# Side-chain changes in a minibinder against a dipteran SCP domain

The target, an SCP domain-containing protein from Diptera, has the sequence: MTDQFKQEVLAEHNRLRAQHSAAPLVLDESMCQYAQAWANNLASKNILQHRTEKRFGENLYVVFGKASCSGADAVQSWYKEIKDYTFAQPDPGVKFSKVGHFTQVVWKSSKRLGVGMGIASGGNGVYVVCNYDPPGNFKNRYAENVTNK

The starting 70-residue minibinder has the sequence: LEELKEKMREIIAEALAKGDDPAQAILRNIADKEFAKLIKKVKDEKLFQRILKEVFGEFGDEIENGEVNL

Folding the sequences together gives this model.
């Protein structure tokens, strides 16, 4: 994973967070190493699965049939879930799987970001892992952490 | 093209029969020699992603730009 890729992921987060009144994230190098280890594991096994350790918030992304993507591609894919988010009913409940990546991207109280990227054998998939500290997506905390544009 | 679509249909149909997620099933098969060869015959990324969207749609599922989030 290149420094350019990490900066693309960070910049797209912070561009979108600014639109939602969330302070910018900062990259944390130990969290990037942590995320990279998981990205390597996912790419080696050809699976998309959350880490079993619940230390950080986690967004995962894979794109099929490509050997590369931009860091912005992953963040934009997560952010597109805003179309399904109901700001008048902040806690998503059963809809969490449809909106939880967007809410983590813009989660106000998250401060630090770790980024990992892995390429599947044969070059037919790119995995992106983002970890967030403090984690987002706590029940009853959406109204204060997820602000409309 | 038809060989790739048919292979995708097999993978997705088997996954659904087991109660598994179709996108995870495609992902698990991405490195398979036969599947990889079929993917390489489609030299255009946009065409591959259109095929993927078409086949997922046949099963009532959506996938955009070949992207999956978790």
């Amino acid at each position: 994973m290149t420094d350019q890729f990490k900066q693309e992921v960070l910049a797209e987060h912070n561009r979108l967070r600014a639109q939602h009144s969330a302070a910018p994230l900062v990259l944390d190098e130990s969290m990037c190493q942590y995320a990279q280890a998981w990205a390597n594991n996912l790419a080696s096994k050809n699976i998309l699965q959350h880490r079993t350790e619940k230390r950080f918030g986690e967004n995962l992304y894979v794109v099929f049939g490509k050997a590369s993507c931009s860091g912005a591609d992953a963040v934009q894919s997560w952010y597109k879930e805003i179309k399904d988010y109901t700001f008048a009913q902040p806690d998503p409940g059963v809809k969490f799987s449809k909106v939880g990546h967007f809410t983590q991207v813009v989660w106000k109280s998250s401060k630090r970001l770790g980024v990992g990227m892995g390429i599947a054998s044969g070059g037919n998939g790119v995995y992106v892992v983002c970890n967030y500290d403090p984690p987002g997506n706590f029940k009853n905390r959406y109204a204060e952490n997820v602000t409309n544009k | 093209l038809e060989e790739l679509k048919e292979k995708m249909r097999e993978i997705i149909a088997e996954a659904l029969a087991k109660g598994d997620d179709p996108a995870q099933a495609i992902l698990r098969n991405i490195a398979d020699k036969e599947f990889a060869k079929l993917i390489k015959k489609v030299k255009d990324e946009k065409l591959f992603q259109r095929i993927l969207k078409e086949v997922f749609g046949e099963f009532g599922d959506e996938i955009e730009n070949g992207e999956v989030n978790l």

The site centres on a target strand that includes L60, Y61, V62 and F64. The binder's C-terminal strand pairs with it through backbone hydrogen bonds, while the binder's helices gather around target F64 and reach the loops bearing target N46, I47, L48 and N124. Target S77, W78 and H101 lie beside the binder's tail.

All structures and binding effects described here are computed, and none is measured. Each variant is compared with the parent sequence, the best design up to that point. Changes are always in the binder.

## 1. Positions 29 and 69

Together, N to L at position 29 and N to V at position 69 push predicted binding upward. In the binder's second helix, N29 has no steady target contact, whereas L29 lies against target F64. On the binder's strand, V69 gives up the asparagine's hydrogen bonds to target S77 but still touches target W78 and H101. Both new side chains put hydrocarbon against rings, which plausibly helps, though their contributions cannot be separated. This variant becomes the parent sequence.

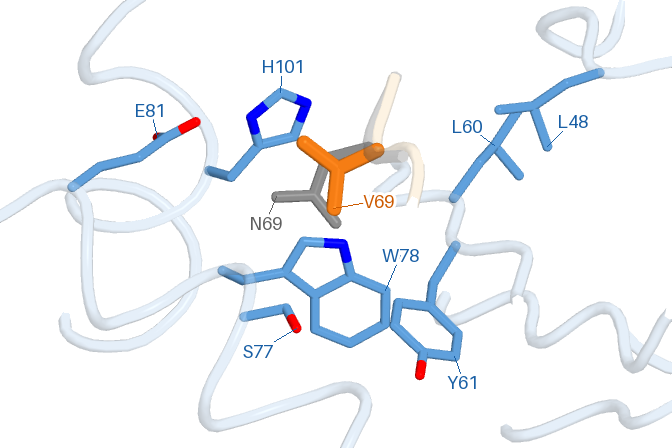
N to V at position 69 near target S77, W78 and H101, with the old side chain gray, the new one orange and target residues blue. Only one of the repeated predictions is pictured each time, with dashes for its possible hydrogen bonds; the text goes by what most predictions agree on, which may be fewer bonds.

## 2. Position 49

For Q to Y at position 49, the predicted verdict is strongly destabilizing for binding. The binder's Q49, in the fourth helix, hydrogen-bonds to the backbone of target F64. With tyrosine, no reliable bound arrangement emerges. The large, rigid ring may be hard to accommodate here. The parent sequence keeps glutamine.

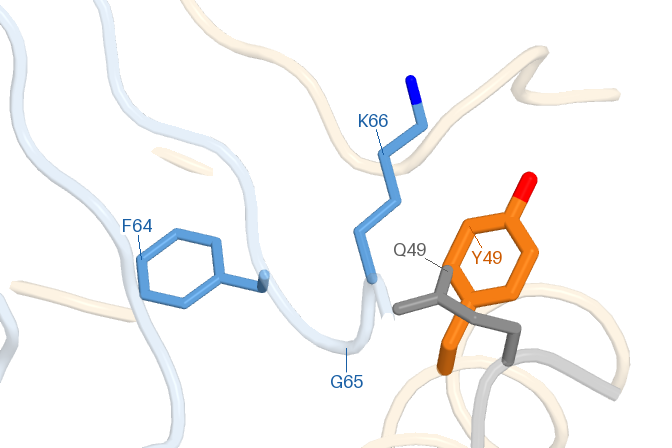
Q to Y at position 49, with target F64, G65 and K66.

## 3. Position 35

Changing F to L at position 35 yields a binder predicted to grip the target more firmly. Both side chains reach from the third helix to target F64. With leucine, the binder's L27 gains contact with target I47 and Y127, while some other contacts lapse, including binder I26 with target F64. The smaller side chain may let the helices settle more comfortably around the target's ring. L35 is carried forward.

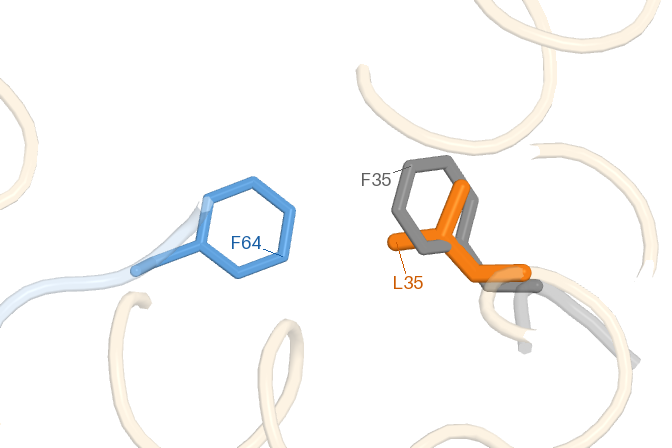
F to L at position 35 beside target F64, with the old binder laid onto the new pose.

## 4. Position 49

Binding under Q to I at position 49 is predicted to improve. In the current parent sequence, the glutamine hydrogen-bonds to the backbone of target G65; isoleucine has no lasting contact with the target. Elsewhere, binder I26, I30 and A36 gain contacts with target F64, V62 and G122, respectively. The hydrogen bond thus appears dispensable, and the benefit may come indirectly from how the helices sit. I49 joins the parent sequence.

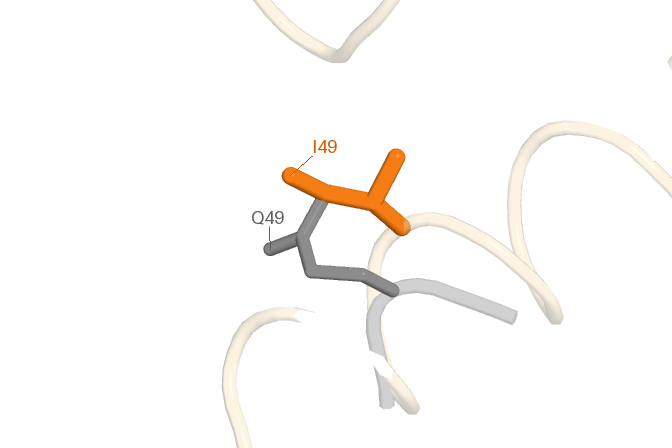
Q to I at position 49, with the old binder laid onto the new pose and no target residue close enough to draw.

## 5. Positions 31 and 35

Combining A to L at position 31 with L to F at position 35 strongly disfavors binding in the prediction. In the parent sequence, binder A31 rests on target N46 and binder L35 on target F64. The variant cannot be placed on the target with confidence. Both changes add bulk, so crowding is a reasonable inference. Phenylalanine has already fared less well at position 35, but the share due to L31 is unknown. Neither change is kept.

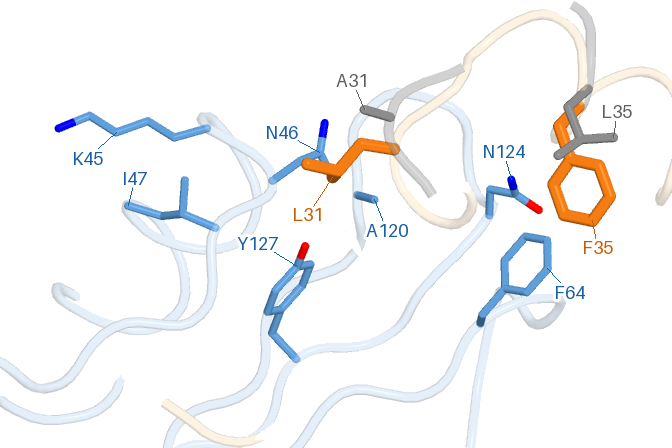
A to L at position 31 and L to F at position 35, laid onto the earlier pose near target N46, I47 and F64.

## 6. Positions 27 and 33

The expectation is that L to V at position 27, with K to P at position 33, greatly weakens binding. The binder's L27 touches target I47, L48 and Y127; the shorter valine loses target L48 and picks up target N46. Binder K33 only grazes target S121, and proline there makes no regular contact. Binder A36 also leaves target G122 and N124. Proline lacks a backbone NH and may disturb the third helix, but either change could be responsible. Both are discarded.

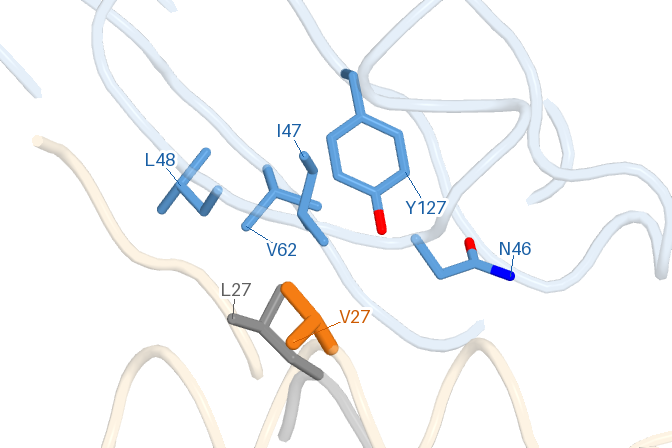
L to V at position 27, with target N46, I47, L48 and Y127.

## 7. Position 29

Changing L to K at position 29 pushes predicted binding sharply downward. The leucine covers part of target F64, and with lysine the model finds no convincing complex. A charged group is costly to bury, which probably makes it a poor fit for this nonpolar cluster. The parent sequence is unchanged.

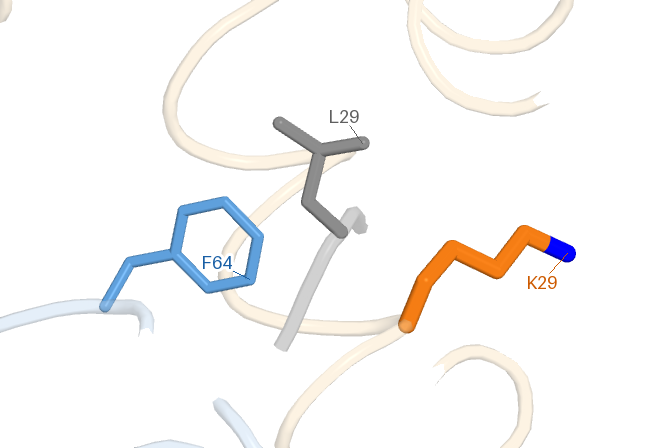
L to K at position 29, laid onto the earlier pose beside target F64.

## 8. Position 29

For L to H at position 29, the computed verdict is severely destabilizing for binding. Again the leucine that meets target F64 is removed, and the binding mode becomes uncertain. Histidine offers a ring, but a polar one whose nitrogens need hydrogen-bond partners. Taken with the asparagine and lysine results, this suggests that the position prefers hydrocarbon. L29 stays.

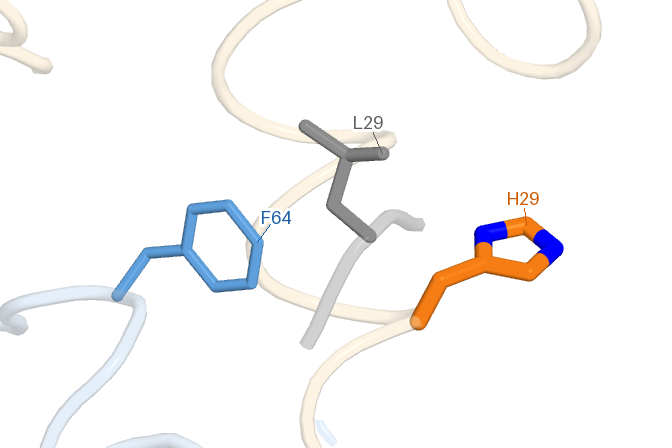
L to H at position 29, laid onto the earlier pose next to target F64.

## 9. Positions 39 and 69

Changing I to V at position 39 and V to P at position 69 yields a binder expected to grip less firmly. In the third helix, V39 keeps the isoleucine's contact with target F64 and adds target G65. On the strand, P69 merely brushes target W78 and H101, against which valine sits closely. Proline also restricts the backbone and often suits paired strands poorly. It is the likelier cause, although it is not tested alone. The pair is dropped.

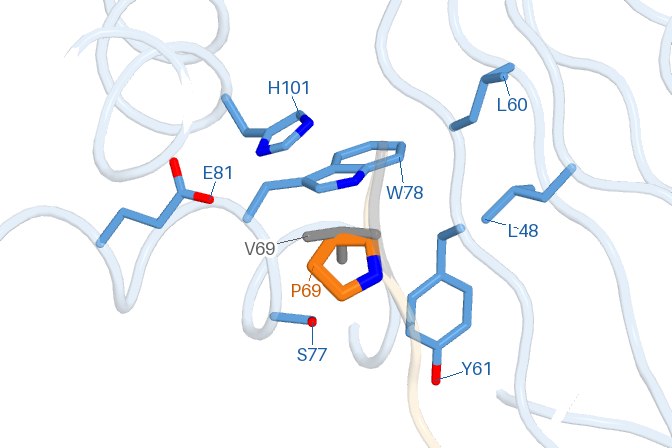
V to P at position 69, with target Y61, S77, W78 and H101.

## 10. Position 67

Binding under E to I at position 67 is predicted to be heavily impaired. The binder's E67, on the strand, lies against target Y61 and V63 and hydrogen-bonds to the tyrosine. Isoleucine keeps the packing without the bond. Farther away, binder E45 loses its salt bridge to target K66, and binder I30 leaves target V62. The branched side chain may shift the binder's seating, though the local contacts do not establish the cause. Glutamate is retained.

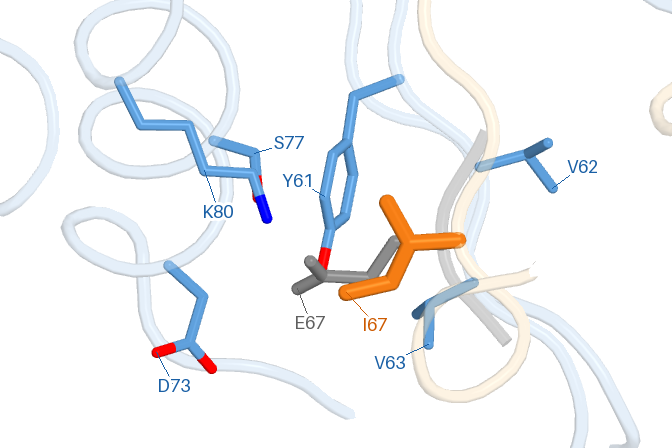
E to I at position 67, with target Y61, V63, S77 and K80.

## 11. Positions 65 and 66

Introducing N to H at position 65 and G to E at position 66 markedly disfavors predicted binding. Both lie in the loop before the binder's strand. Neither side chain at position 65 engages the target steadily. Binder E66 preserves the glycine's backbone hydrogen bond with target F64 and also presses against that residue, while binder L27 loses target L48. The loop may need glycine's conformational freedom, or the charge may suit this spot poorly, but the histidine could also matter. Neither change is adopted.

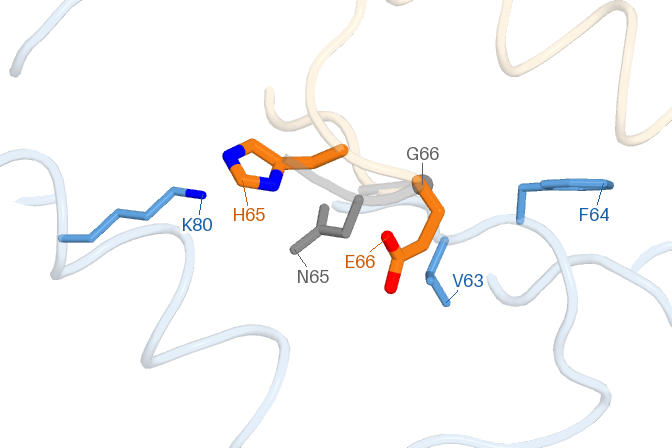
N to H at position 65 and G to E at position 66, with target V63, F64 and K80.

## 12. Position 35

The prediction is that L to N at position 35 weakens binding substantially. Leucine contacts target F64, whereas the asparagine variant has no dependable placement on the target. Asparagine has a similar shape but ends in a polar amide. Since leucine also outperforms phenylalanine, the position appears to need both nonpolar character and moderate size. L35 remains.

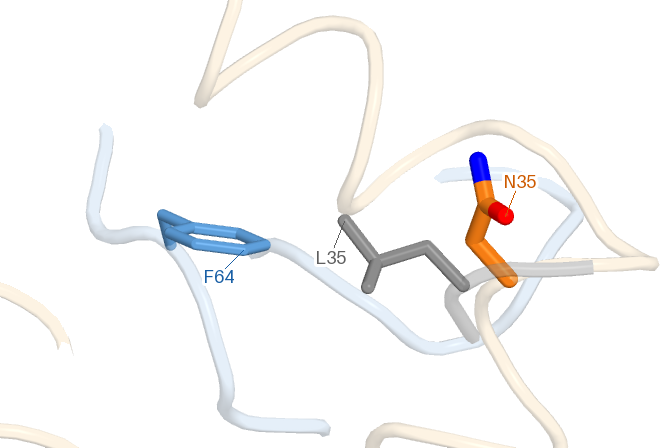
L to N at position 35, laid onto the earlier pose beside target F64.

## 13. Positions 39 and 61

Together, I to T at position 39 and D to I at position 61 push computed binding upward. Binder I39 touches target F64, while threonine instead meets target G65 and N124, a more polar setting that may suit its hydroxyl. Position 61, in a loop, has no steady target contact before or after. Binder M8 now reaches target F64, and binder E67 gains a hydrogen bond to target S77. Neither change can be credited individually, and both enter the parent sequence.

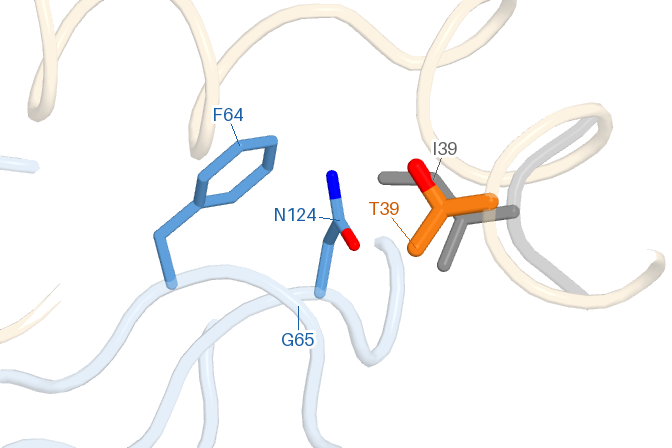
I to T at position 39, with target F64, G65 and N124.

## 14. Position 31

For A to N at position 31, the modelled verdict is destabilizing for binding. Both side chains contact target N46 from the second helix, but the added amide gains no hydrogen bond to the target. The backbone hydrogen bond from binder L29 to target N124 also disappears. The larger side chain may fit this close approach less well. Alanine is kept.

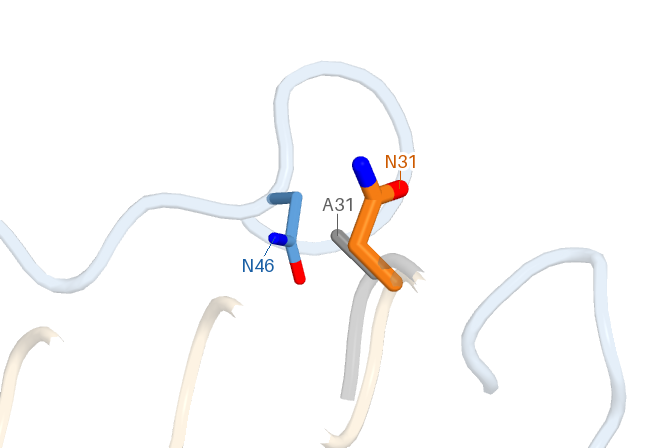
A to N at position 31, beside target N46.

## 15. Position 30

Changing I to Q at position 30 yields a binder predicted to hold the target far less firmly. Isoleucine, in the second helix, spans target V62 and F64. Glutamine still touches the phenylalanine and hydrogen-bonds to target N46, but loses the valine. Binder L27 also leaves target I47 and Y127. The new hydrogen bond apparently cannot repay the lost nonpolar packing. I30 stays.

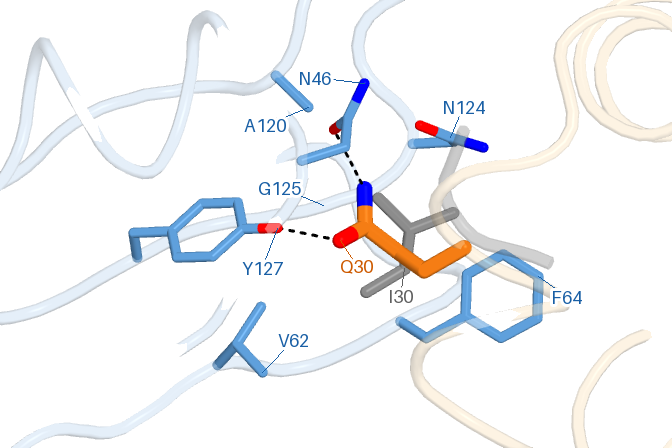
I to Q at position 30, with target N46, V62, F64 and Y127.

## 16. Position 67

Binding under E to A at position 67 is predicted to be roughly preserved. Alanine still meets target Y61 and V63, although the glutamate's hydrogen bonds to target Y61 and S77 are gone. Those bonds therefore seem to contribute little overall, and the earlier penalty for isoleucine more likely reflects its branched bulk. With no clear gain, the parent sequence keeps E67.

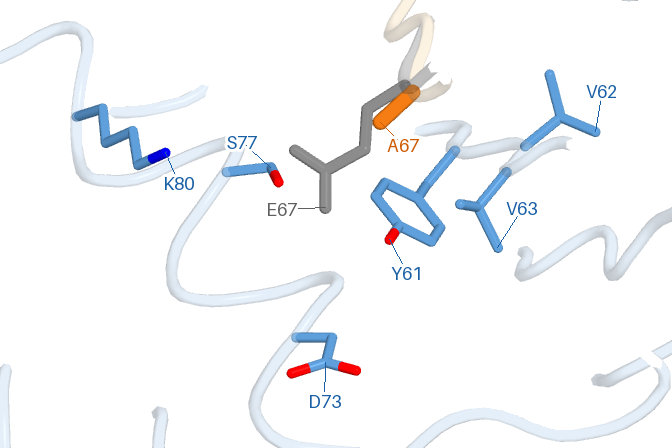
E to A at position 67, with target Y61, V63 and S77.

## 17. Position 1

Changing L to M at position 1 strongly disfavors binding in the model. Neither N-terminal residue makes a sustained target contact. Nevertheless, binder L27 loses target I47 and Y127, and binder A36 loses target N124. The contacts do not explain why so mild and remote a change has this effect. Leucine is retained.

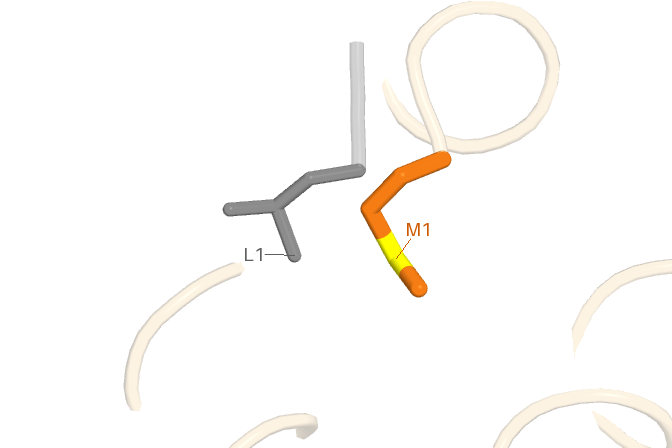
L to M at position 1, with no target residue close enough to draw.

## 18. Position 31

The expectation is that A to G at position 31 leaves binding about unchanged. Glycine only skims target N46, on which alanine rests, while binder L27 gains a backbone hydrogen bond to that residue. Removing the methyl group is tolerated whereas enlarging it to asparagine is not, which suggests limited room. The parent sequence keeps alanine.

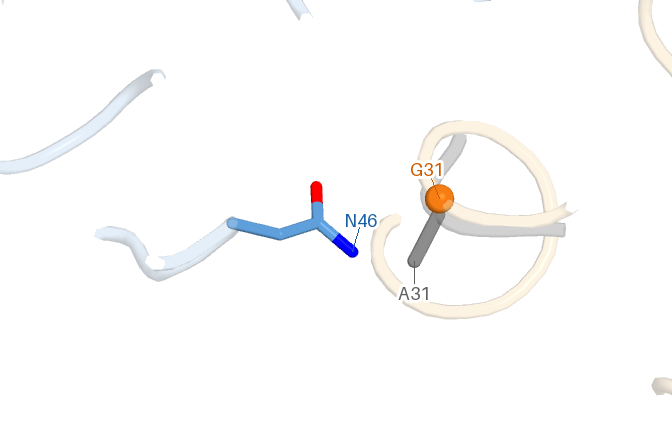
A to G at position 31, beside target N46.

## The resulting design

The best design overall is variant 13, which carries L29, L35, T39, I49, I61 and V69 in place of the starting residues. Its predicted binding is far better than that of the starting design, and its interface is modelled with confidence.

Its sequence is: LEELKEKMREIIAEALAKGDDPAQAILRLIADKELAKLTKKVKDEKLFIRILKEVFGEFGIEIENGEVVL

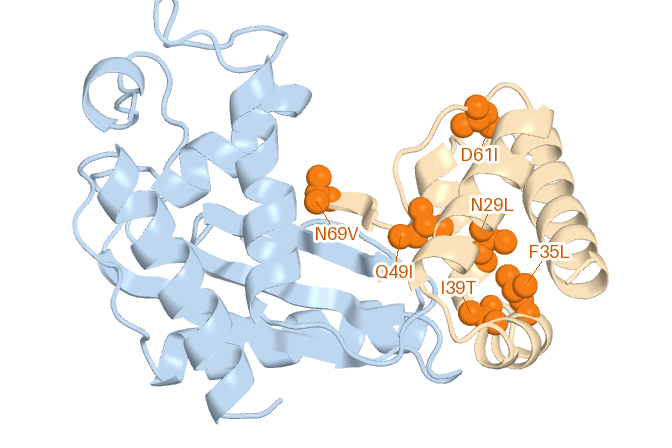
The whole final complex, with the target pale blue, the binder pale orange and side chains that differ from the start as orange spheres.

## What the target favors

The predictions favor a nonpolar enclosure around target F64, formed by binder M8, L29, I30, L35, F48 and L52. Leucine is the preferred residue tested at positions 29 and 35, and isoleucine at position 30. Polar or charged replacements at these three positions fare badly, and phenylalanine seems too large at position 35. Nearby, binder L27 covers target I47, L48 and Y127, and position 31 favors a small residue, alanine or glycine, facing target N46.

The other anchor is the binder's tail, where G66, V68 and L70 form backbone hydrogen bonds with target F64, V62 and L60. Position 67 accepts glutamate or alanine but disfavors isoleucine. Valine at position 69 and threonine at position 39 belong to favorable pairs of changes, so their individual value is less certain. Position 49 favors isoleucine and disfavors tyrosine.

The predictions also counsel caution with proline at positions 33 and 69 and with replacing binder G66, though each is tested only alongside another change. Above all, they favor well-fitted nonpolar packing over side-chain hydrogen bonds gained at its expense.